The target is a 4'-phosphopantetheinyl transferase superfamily protein from unclassified Streptomyces, and the binder is a 91-residue minibinder.

Target sequence: MVVPGAEAVGVDIENGVITPRAAGFVLAERERRTLLGPPGGYTARDLFAAKEAAFKALSSMGRLGDFTFWRIGLRRFGDGLLASYRGEPVPVWVRSEADLSFAVAIRR

Starting binder: QKTLTIFFGDSKPVVPFELPDGFALTPDGKLVLGKEAEDAKLTFTAVLKSKKDGKELSRVEVIIEYDKETEEVTITFKHNGKPVLTVTVEL

This is the structural model for those sequences.
């Protein structure tokens, strides 16, 4: 799918396994409940990669704080995810293969 | 303005060779494409390393293609020769 008017793209690649405890640290309860596992279809690594990609795309607007992960909210949107931070919507696409997660976030 | 910034950050090393005209790589790992760029294809390998001991964990091929006529940038990730994710954006 083509995203018109893009100004920034954040890219992230993550490997390995994110433990449930670590996921609880970086994901809100609603994100874990609605996005993780078979009902949501994403792994914790996928969601971590999504937030990293979104953070990078948002960084193009200026300096962001170091605490940003838990302030970036994720929700399902179409066949992907929508990240939001301070009202700024950022579409994110994530795919897993083997032990890797690939995320691309697009900011308009 | 027709500048696209692509952030890879420090989550993986980027191994650029020569960049096509109109592409620039900043010291902090951003790839910038200006409106004056021509058709181009950039291919590089991202090497994921352990932050614990620097050991190589995986390799991913990243392909970035710019089509001047459509003003579209396509980003493709390949792992073990297989395209895993392709995204196209319009400037």
């Amino acid at each position: 799918m083509v995203v018109p008017g893009a100004e920034a793209v954040g890219v992230d690649i993550e490997n390995g396994v994110i433990t449930p405890r670590a996921a609880g640290f970086v994901l809100a309860e609603r994100e874990r409940r609605t996005l993780l596992g078979p009902p949501g279809g994403y792994t914790a690594r996928d969601l971590f990669a999504a937030k990293e990609a979104a953070f990078k795309a948002l960084s193009s607007m200026g300096r962001l704080g170091d605490f940003t992960f838990w302030r970036i909210g994720l929700r399902r949107f179409g066949d992907g995810l929508l990240a939001s931070y301070r009202g700024e919507p950022v579409p994110v696409w994530v795919r897993s293969e083997a032990d890797l997660s690939f995320a691309v976030a697009i900011r308009r | 303005q027709k500048t696209l910034t692509i952030f890879f950050g420090d989550s993986k090393p980027v191994v650029p060779f020569e960049l096509p005209d109109g592409f620039a790589l900043t010291p902090d790992g951003k790839l910038v494409l200006g409106k004056e760029a021509e058709d181009a294809k950039l291919t590089f390998t991202a090497v994921l390393k352990s932050k614990k001991d620097g050991k190589e964990l995986s390799r991913v091929e990243v392909i970035i293609e710019y089509d001047k006529e459509t003003e579209e940038v396509t980003i493709t990730f390949k792992h073990n020769g297989k395209p895993v994710l392709t995204v196209t954006v319009e400037l």

Every structure and every binding effect below is computed from models, not measured, so take each as a prediction; whether any of these designs really binds is unknown.

What happens when F7 on the binder's first strand becomes a glutamate, the swap F7E?

Result: predicted binding is unchanged, and the starting design remains the running best. F7 pairs backbone to backbone with the target's V9 and V11, while its ring rests against K56 and S59. E7 keeps both backbone pairings and still lies against K56, losing only S59. The strand pairing doesn't depend on the side chain, which probably helps the position tolerate such a different residue.

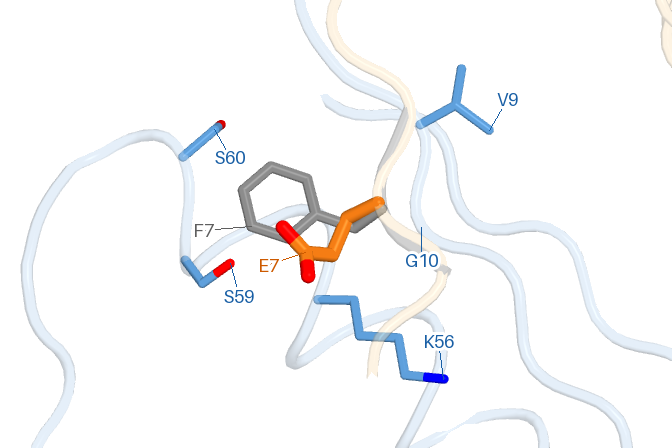
Close-up of F7E, with the old side chain in gray, the new one in orange and the target's V9, G10, K56, S59 and S60 in blue. Only one of the repeated predictions is pictured each time, with dashes for its possible hydrogen bonds; the text counts only contacts that most of the models share.

L48 sits on strand 5 of the binder. What does a lysine do there, in the variant L48K?

Result: the swap is predicted to boost binding, and L48K becomes the running best. The contacts don't explain why. L48 packs against the target's I13, whereas K48 makes no lasting contact in this model. Nearby, S58 lets go of L100, V60 loses I13, and H79 gives up its hydrogen bond to E97. On contacts alone, this variant looks poorer than its parent.

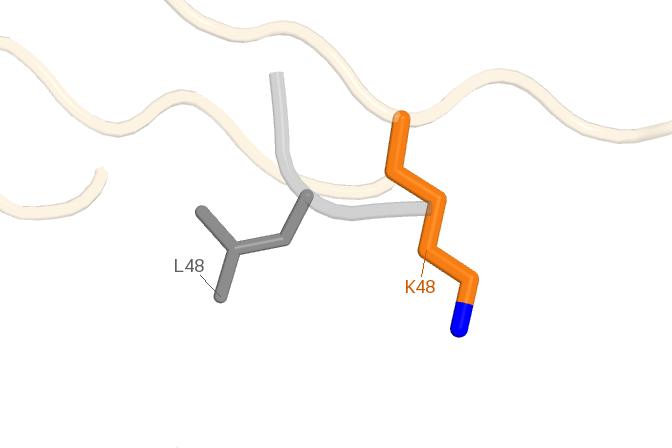
Close-up of L48K, with the old binder laid onto the new pose; no target residue is close enough to be drawn.

Next come two swaps together: I6Y on strand 1 and L91Q in the loop at the binder's far end. Does the pair help?

Result: this variant is less likely to bind, by the model, so the running best stays. I6 packs on the target's V9, a contact Y6 doesn't replace. L91 only grazes G5 and A6, and Q91 loses even that. The missing contact between I6 and V9 may matter, since tyrosine is bulkier and more polar than isoleucine, but the two swaps can't be separated here.

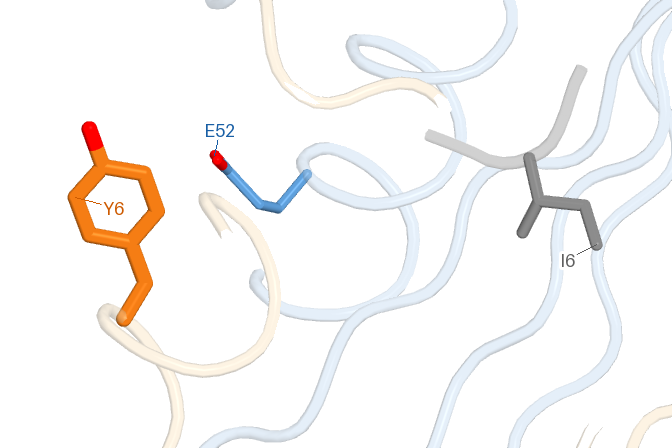
Close-up of I6Y, with the old binder laid onto the new pose and the target's E52 drawn.

What if L4, on strand 1, becomes arginine while L91 becomes alanine, giving L4R with L91A?

Result: the pair is predicted to be strongly deleterious, and the running best is kept. L4 nestles against the target's A6 and E7; R4 holds on to neither. A91 also loses the slight touch that L91 has with G5 and A6. A charged side chain is a poor replacement for a greasy one beside A6, which may account for much of the drop, although L91A could contribute.

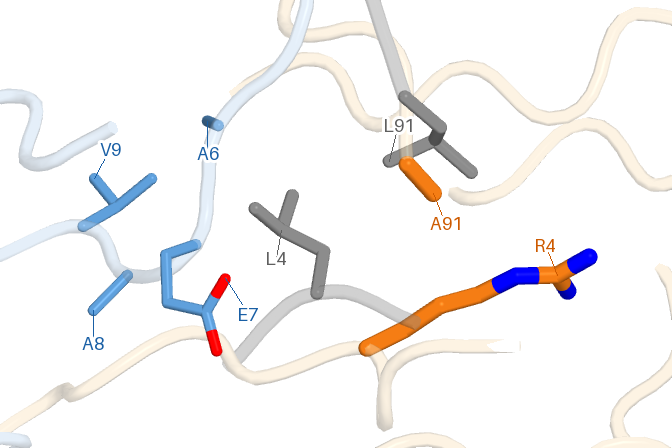
Close-up of L4R and L91A, with the target's A6, E7, A8 and V9 drawn.

V60 is on strand 6. Can threonine, a more polar residue of similar size, take its place in V60T?

Result: predicted binding stays level, so V60T is not carried forward. V60 packs on the target's F102, and T60 does the same. Elsewhere, L85 loses its own contact with F102. The similar size of the two side chains probably lets threonine fill the same space.

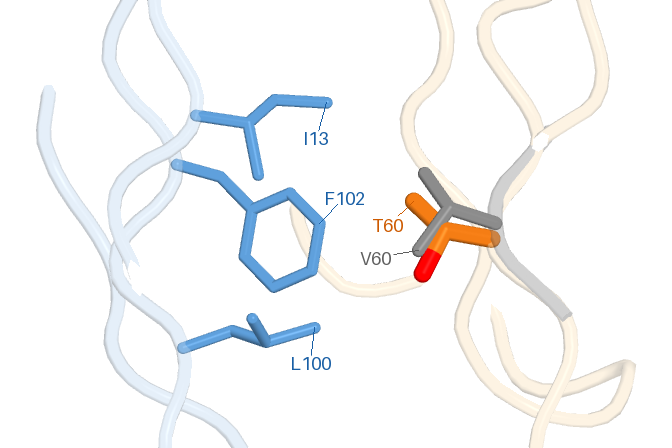
Close-up of V60T, with the target's I13, L100 and F102 drawn.

How does V87, on strand 8, respond to a negative charge with some length to it, in the swap V87E?

Result: the swap is predicted to be neutral, and the running best doesn't change. V87 lies against the target's M1 and V104. E87 gives up M1, keeps V104 and gains W93. Glutamate's carbon chain is probably long enough to preserve some nonpolar contact despite the charge at its end.

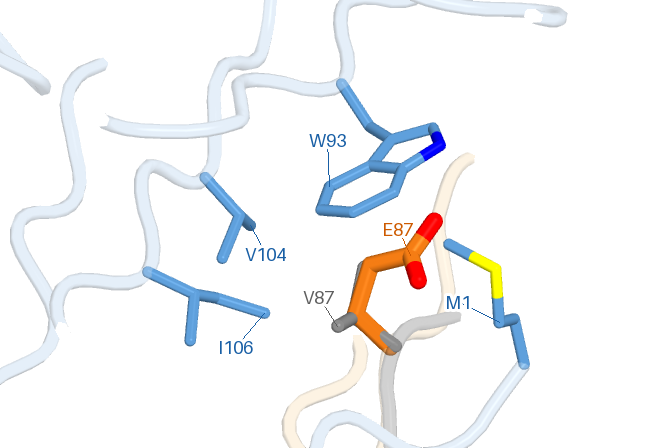
Close-up of V87E, with the target's M1, W93, V104 and I106 drawn.

Does the same charge on a shorter side chain behave alike? The swap is V87D, again made from the running best.

Result: this variant is far inferior by the score, and it is set aside. D87 reaches W93 but loses both M1 and V104. Gains elsewhere, including S58 on L100 and V60 on I13, don't rescue the prediction. Aspartate carries the same charge as glutamate, so its shorter chain, which leaves less to cover V104, is the likelier problem.

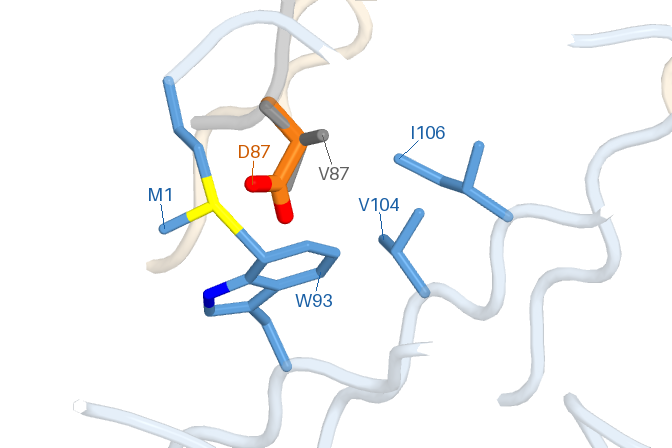
Close-up of V87D, with the target's M1, W93, V104 and I106 drawn.

F8 sits in the loop just after strand 1. What follows from making it histidine, F8H?

Result: the swap is predicted to diminish binding severely, and the running best holds. F8 packs on the target's V11, and its backbone hydrogen-bonds to K56. H8 has neither contact, only brushing K56. The neighbouring F7 also loses part of its backbone pairing with V11. A new salt bridge between the binder's K2 and the target's E7 doesn't make up for this. Histidine is smaller and more polar than phenylalanine, so it probably suits V11 less well.

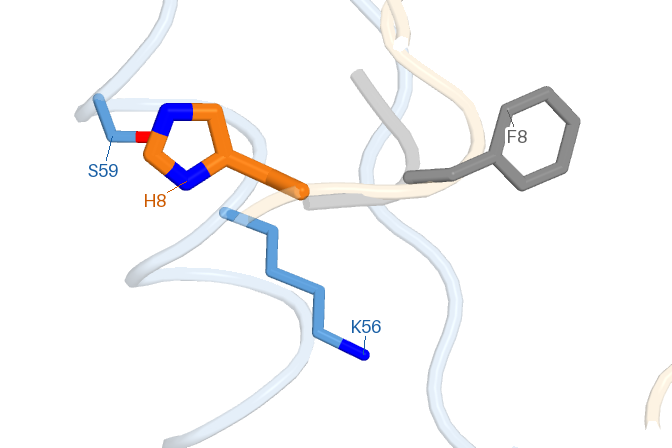
Close-up of F8H, with the old binder laid onto the new pose and the target's K56 and S59 drawn.

Would an aromatic residue serve at position 4? The swap is L4Y, this time on its own.

Result: predicted binding is reduced, and the running best keeps its L4. Where leucine packs on A6 and E7, Y4 rests on V9 instead. Tyrosine is still largely nonpolar, but it is bigger and carries a hydroxyl, so it may not fit the space beside A6 that leucine fills.

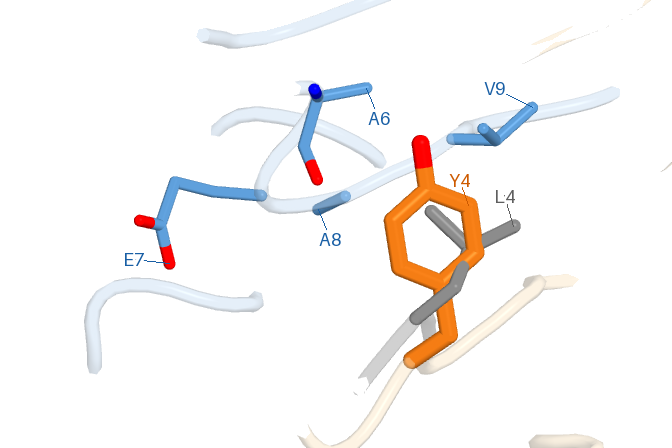
Close-up of L4Y, with the target's A6, E7, A8 and V9 drawn.

Position 6 is tried again with a different partner: I6Y together with L85W on strand 8. Does the new pairing fare differently?

Result: the model calls it a tie, and the running best is retained. Y6 trades V9 for V11. W85 keeps all of L85's partners, W93, R95 and F102, and adds V94, A103 and V104. Tryptophan's large aromatic surface may offset a cost from I6Y, but neither swap is isolated, so that remains a guess.

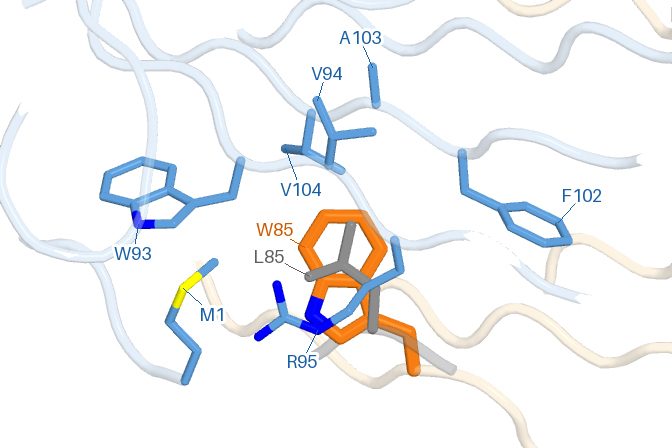
Close-up of L85W, with the target's M1, W93, V94, R95, F102, A103 and V104 drawn.

Two strand 1 residues now change at once, T5I and F7N. What becomes of the strand's edge?

Result: this variant is more likely to bind, by the model, and both swaps are carried forward in the new running best. Position 5 keeps its backbone pairing with E7 and V9, and I5 adds packing on S60. Position 7 keeps its pairing with V9 and V11; N7's side chain also hydrogen-bonds to the backbone of K56 and to S60. Asparagine's polar side chain can form hydrogen bonds that phenylalanine's cannot, which may help, but the improvement belongs to the pair.

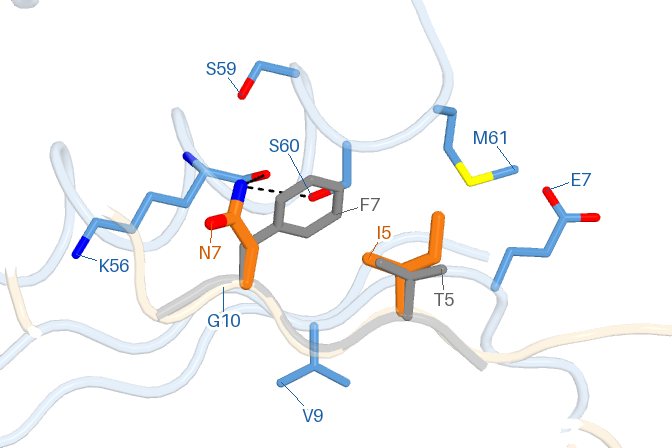
Close-up of T5I and F7N, with the target's E7, V9, G10, K56, S59, S60 and M61 drawn.

V89 is near the end of strand 8. How much does its bulk matter, judging by V89A?

Result: predicted binding is essentially unaltered, so V89 stays. Valine touches the target's A6, V9 and I106, while A89 keeps only I106. L4 picks up V9, and this may partly cover the loss. Alanine is smaller but still nonpolar, in keeping with a position that tolerates trimming.

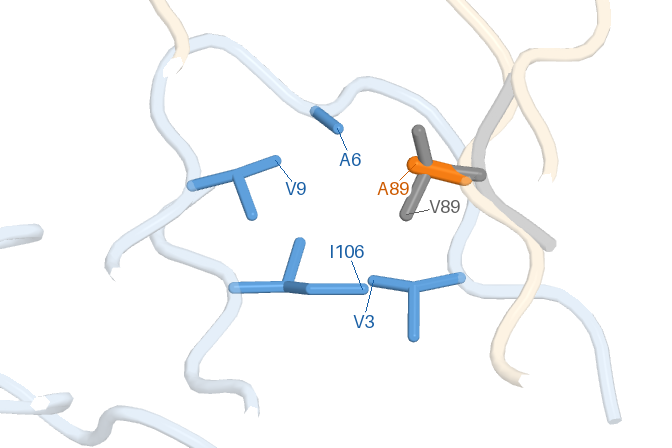
Close-up of V89A, with the target's V3, A6, V9 and I106 drawn.

F77, on strand 7, reaches several target residues. Can leucine stand in for it, as F77L?

Result: the swap is predicted to be neutral, leaving the running best as it was. F77 packs on V11, I13, F102 and V104; L77 keeps all of these except I13. Around it, V60 gains I13, while F8 loses V11. Leucine is smaller than phenylalanine but just as greasy, which probably explains why most of the packing survives.

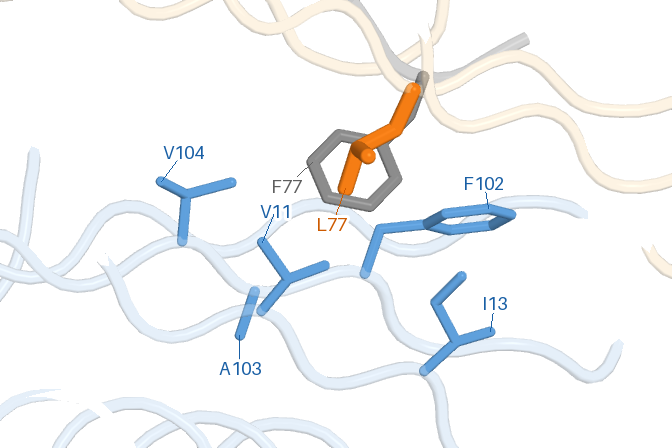
Close-up of F77L, with the target's V11, I13, F102, A103 and V104 drawn.

What is left if L85 on strand 8 is cut back to alanine, L85A?

Result: the variant is inferior by the score, and the running best keeps its leucine. L85 packs on the target's W93, R95 and F102, but A85 retains only R95. Nearby, I75 loses V9 and V84 loses R95. Alanine is probably too small to cover the two aromatic residues, W93 and F102.

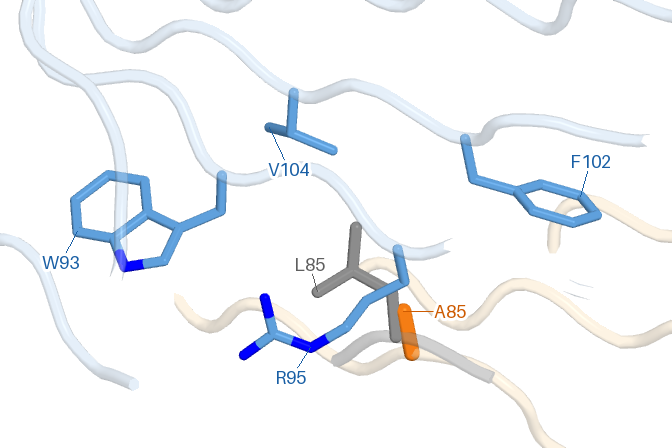
Close-up of L85A, with the target's W93, R95, F102 and V104 drawn.

Position 60 returns with a much larger residue, V60Y, accompanied by G9S in the loop after strand 1. Does the added size help?

Result: together the swaps are predicted to be deleterious, so neither is carried forward. Y60 actually touches more, packing on I13 as well as F102, and S9 grazes K56 just as G9 does. The losses lie elsewhere: N7's hydrogen bond to S60, K82's salt bridge with E97, and L85's packing on F102. Tyrosine's bulk may disturb its surroundings, but G9S could share the blame.

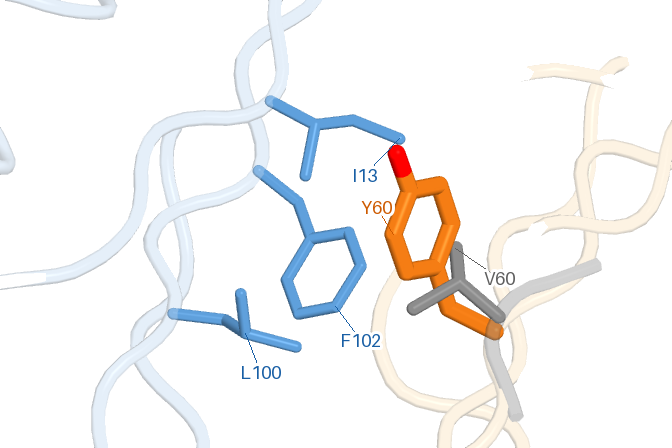
Close-up of V60Y, with the target's I13, L100 and F102 drawn.

S58 is on strand 6 and has no lasting contact with the target in the running best. What does removing its hydroxyl do, in S58A?

Result: predicted binding is improved, and S58A joins the running best. A58 packs on the target's L100. Alanine is less polar than serine, so it probably sits more comfortably beside leucine. The picture is mixed elsewhere: I5 gains M61, and D10 forms a salt bridge with K56 while lying close to the like-charged D12, but N7 loses S60 and F77 loses I13 and F102.

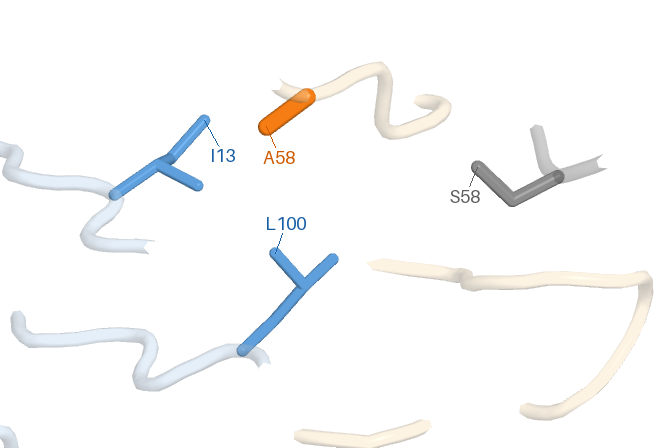
Close-up of S58A, with the old binder laid onto the new pose and the target's I13 and L100 drawn.

The overall best is therefore the starting design with T5I, F7N, L48K and S58A, and it is predicted to bind far better than the start. The model is confident of its interface, where K48 now hydrogen-bonds to the backbone of I13 and forms a salt bridge with E14.

Final binder: QKTLIINFGDSKPVVPFELPDGFALTPDGKLVLGKEAEDAKLTFTAVKKSKKDGKELARVEVIIEYDKETEEVTITFKHNGKPVLTVTVEL

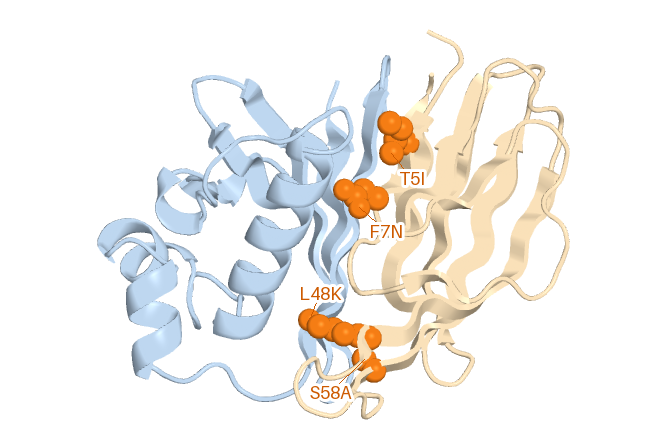
The whole final complex, with the target in pale blue, the binder in pale orange and the side chains that differ from the start as orange spheres.

What does this target want from a binder? The predictions favor a first strand that pairs with the target's E7, V9 and V11 through its backbone, with greasy side chains at key points. Leucine is the best residue tried at position 4, beside A6 and E7, and phenylalanine at position 8, against V11. Position 7 is more forgiving: glutamate is tolerated, and asparagine is favored alongside isoleucine at 5, though their shares are unknown. Tyrosine at 6 gives no predicted gain in either pairing.

On strand 8, position 85 needs a large nonpolar side chain to cover W93 and F102. Leucine serves, alanine falls short, and tryptophan is tolerated at least in company with I6Y. Position 87 needs enough length to reach V104, so valine or glutamate is preferred to aspartate. Position 89 accepts alanine, as 77 accepts leucine.

On strand 6, a small nonpolar residue at 58 suits L100. Valine or threonine works at 60, while tyrosine there is doubtful, having been tried only with G9S. Lysine at 48 is favored, perhaps because the target has acidic residues nearby, although its first model shows no such contact.

The predictions advise against polar or charged replacements at the greasy positions 4 and 8, and against trimming 85. They also caution against counting contacts alone, since L48K is predicted to help while losing several.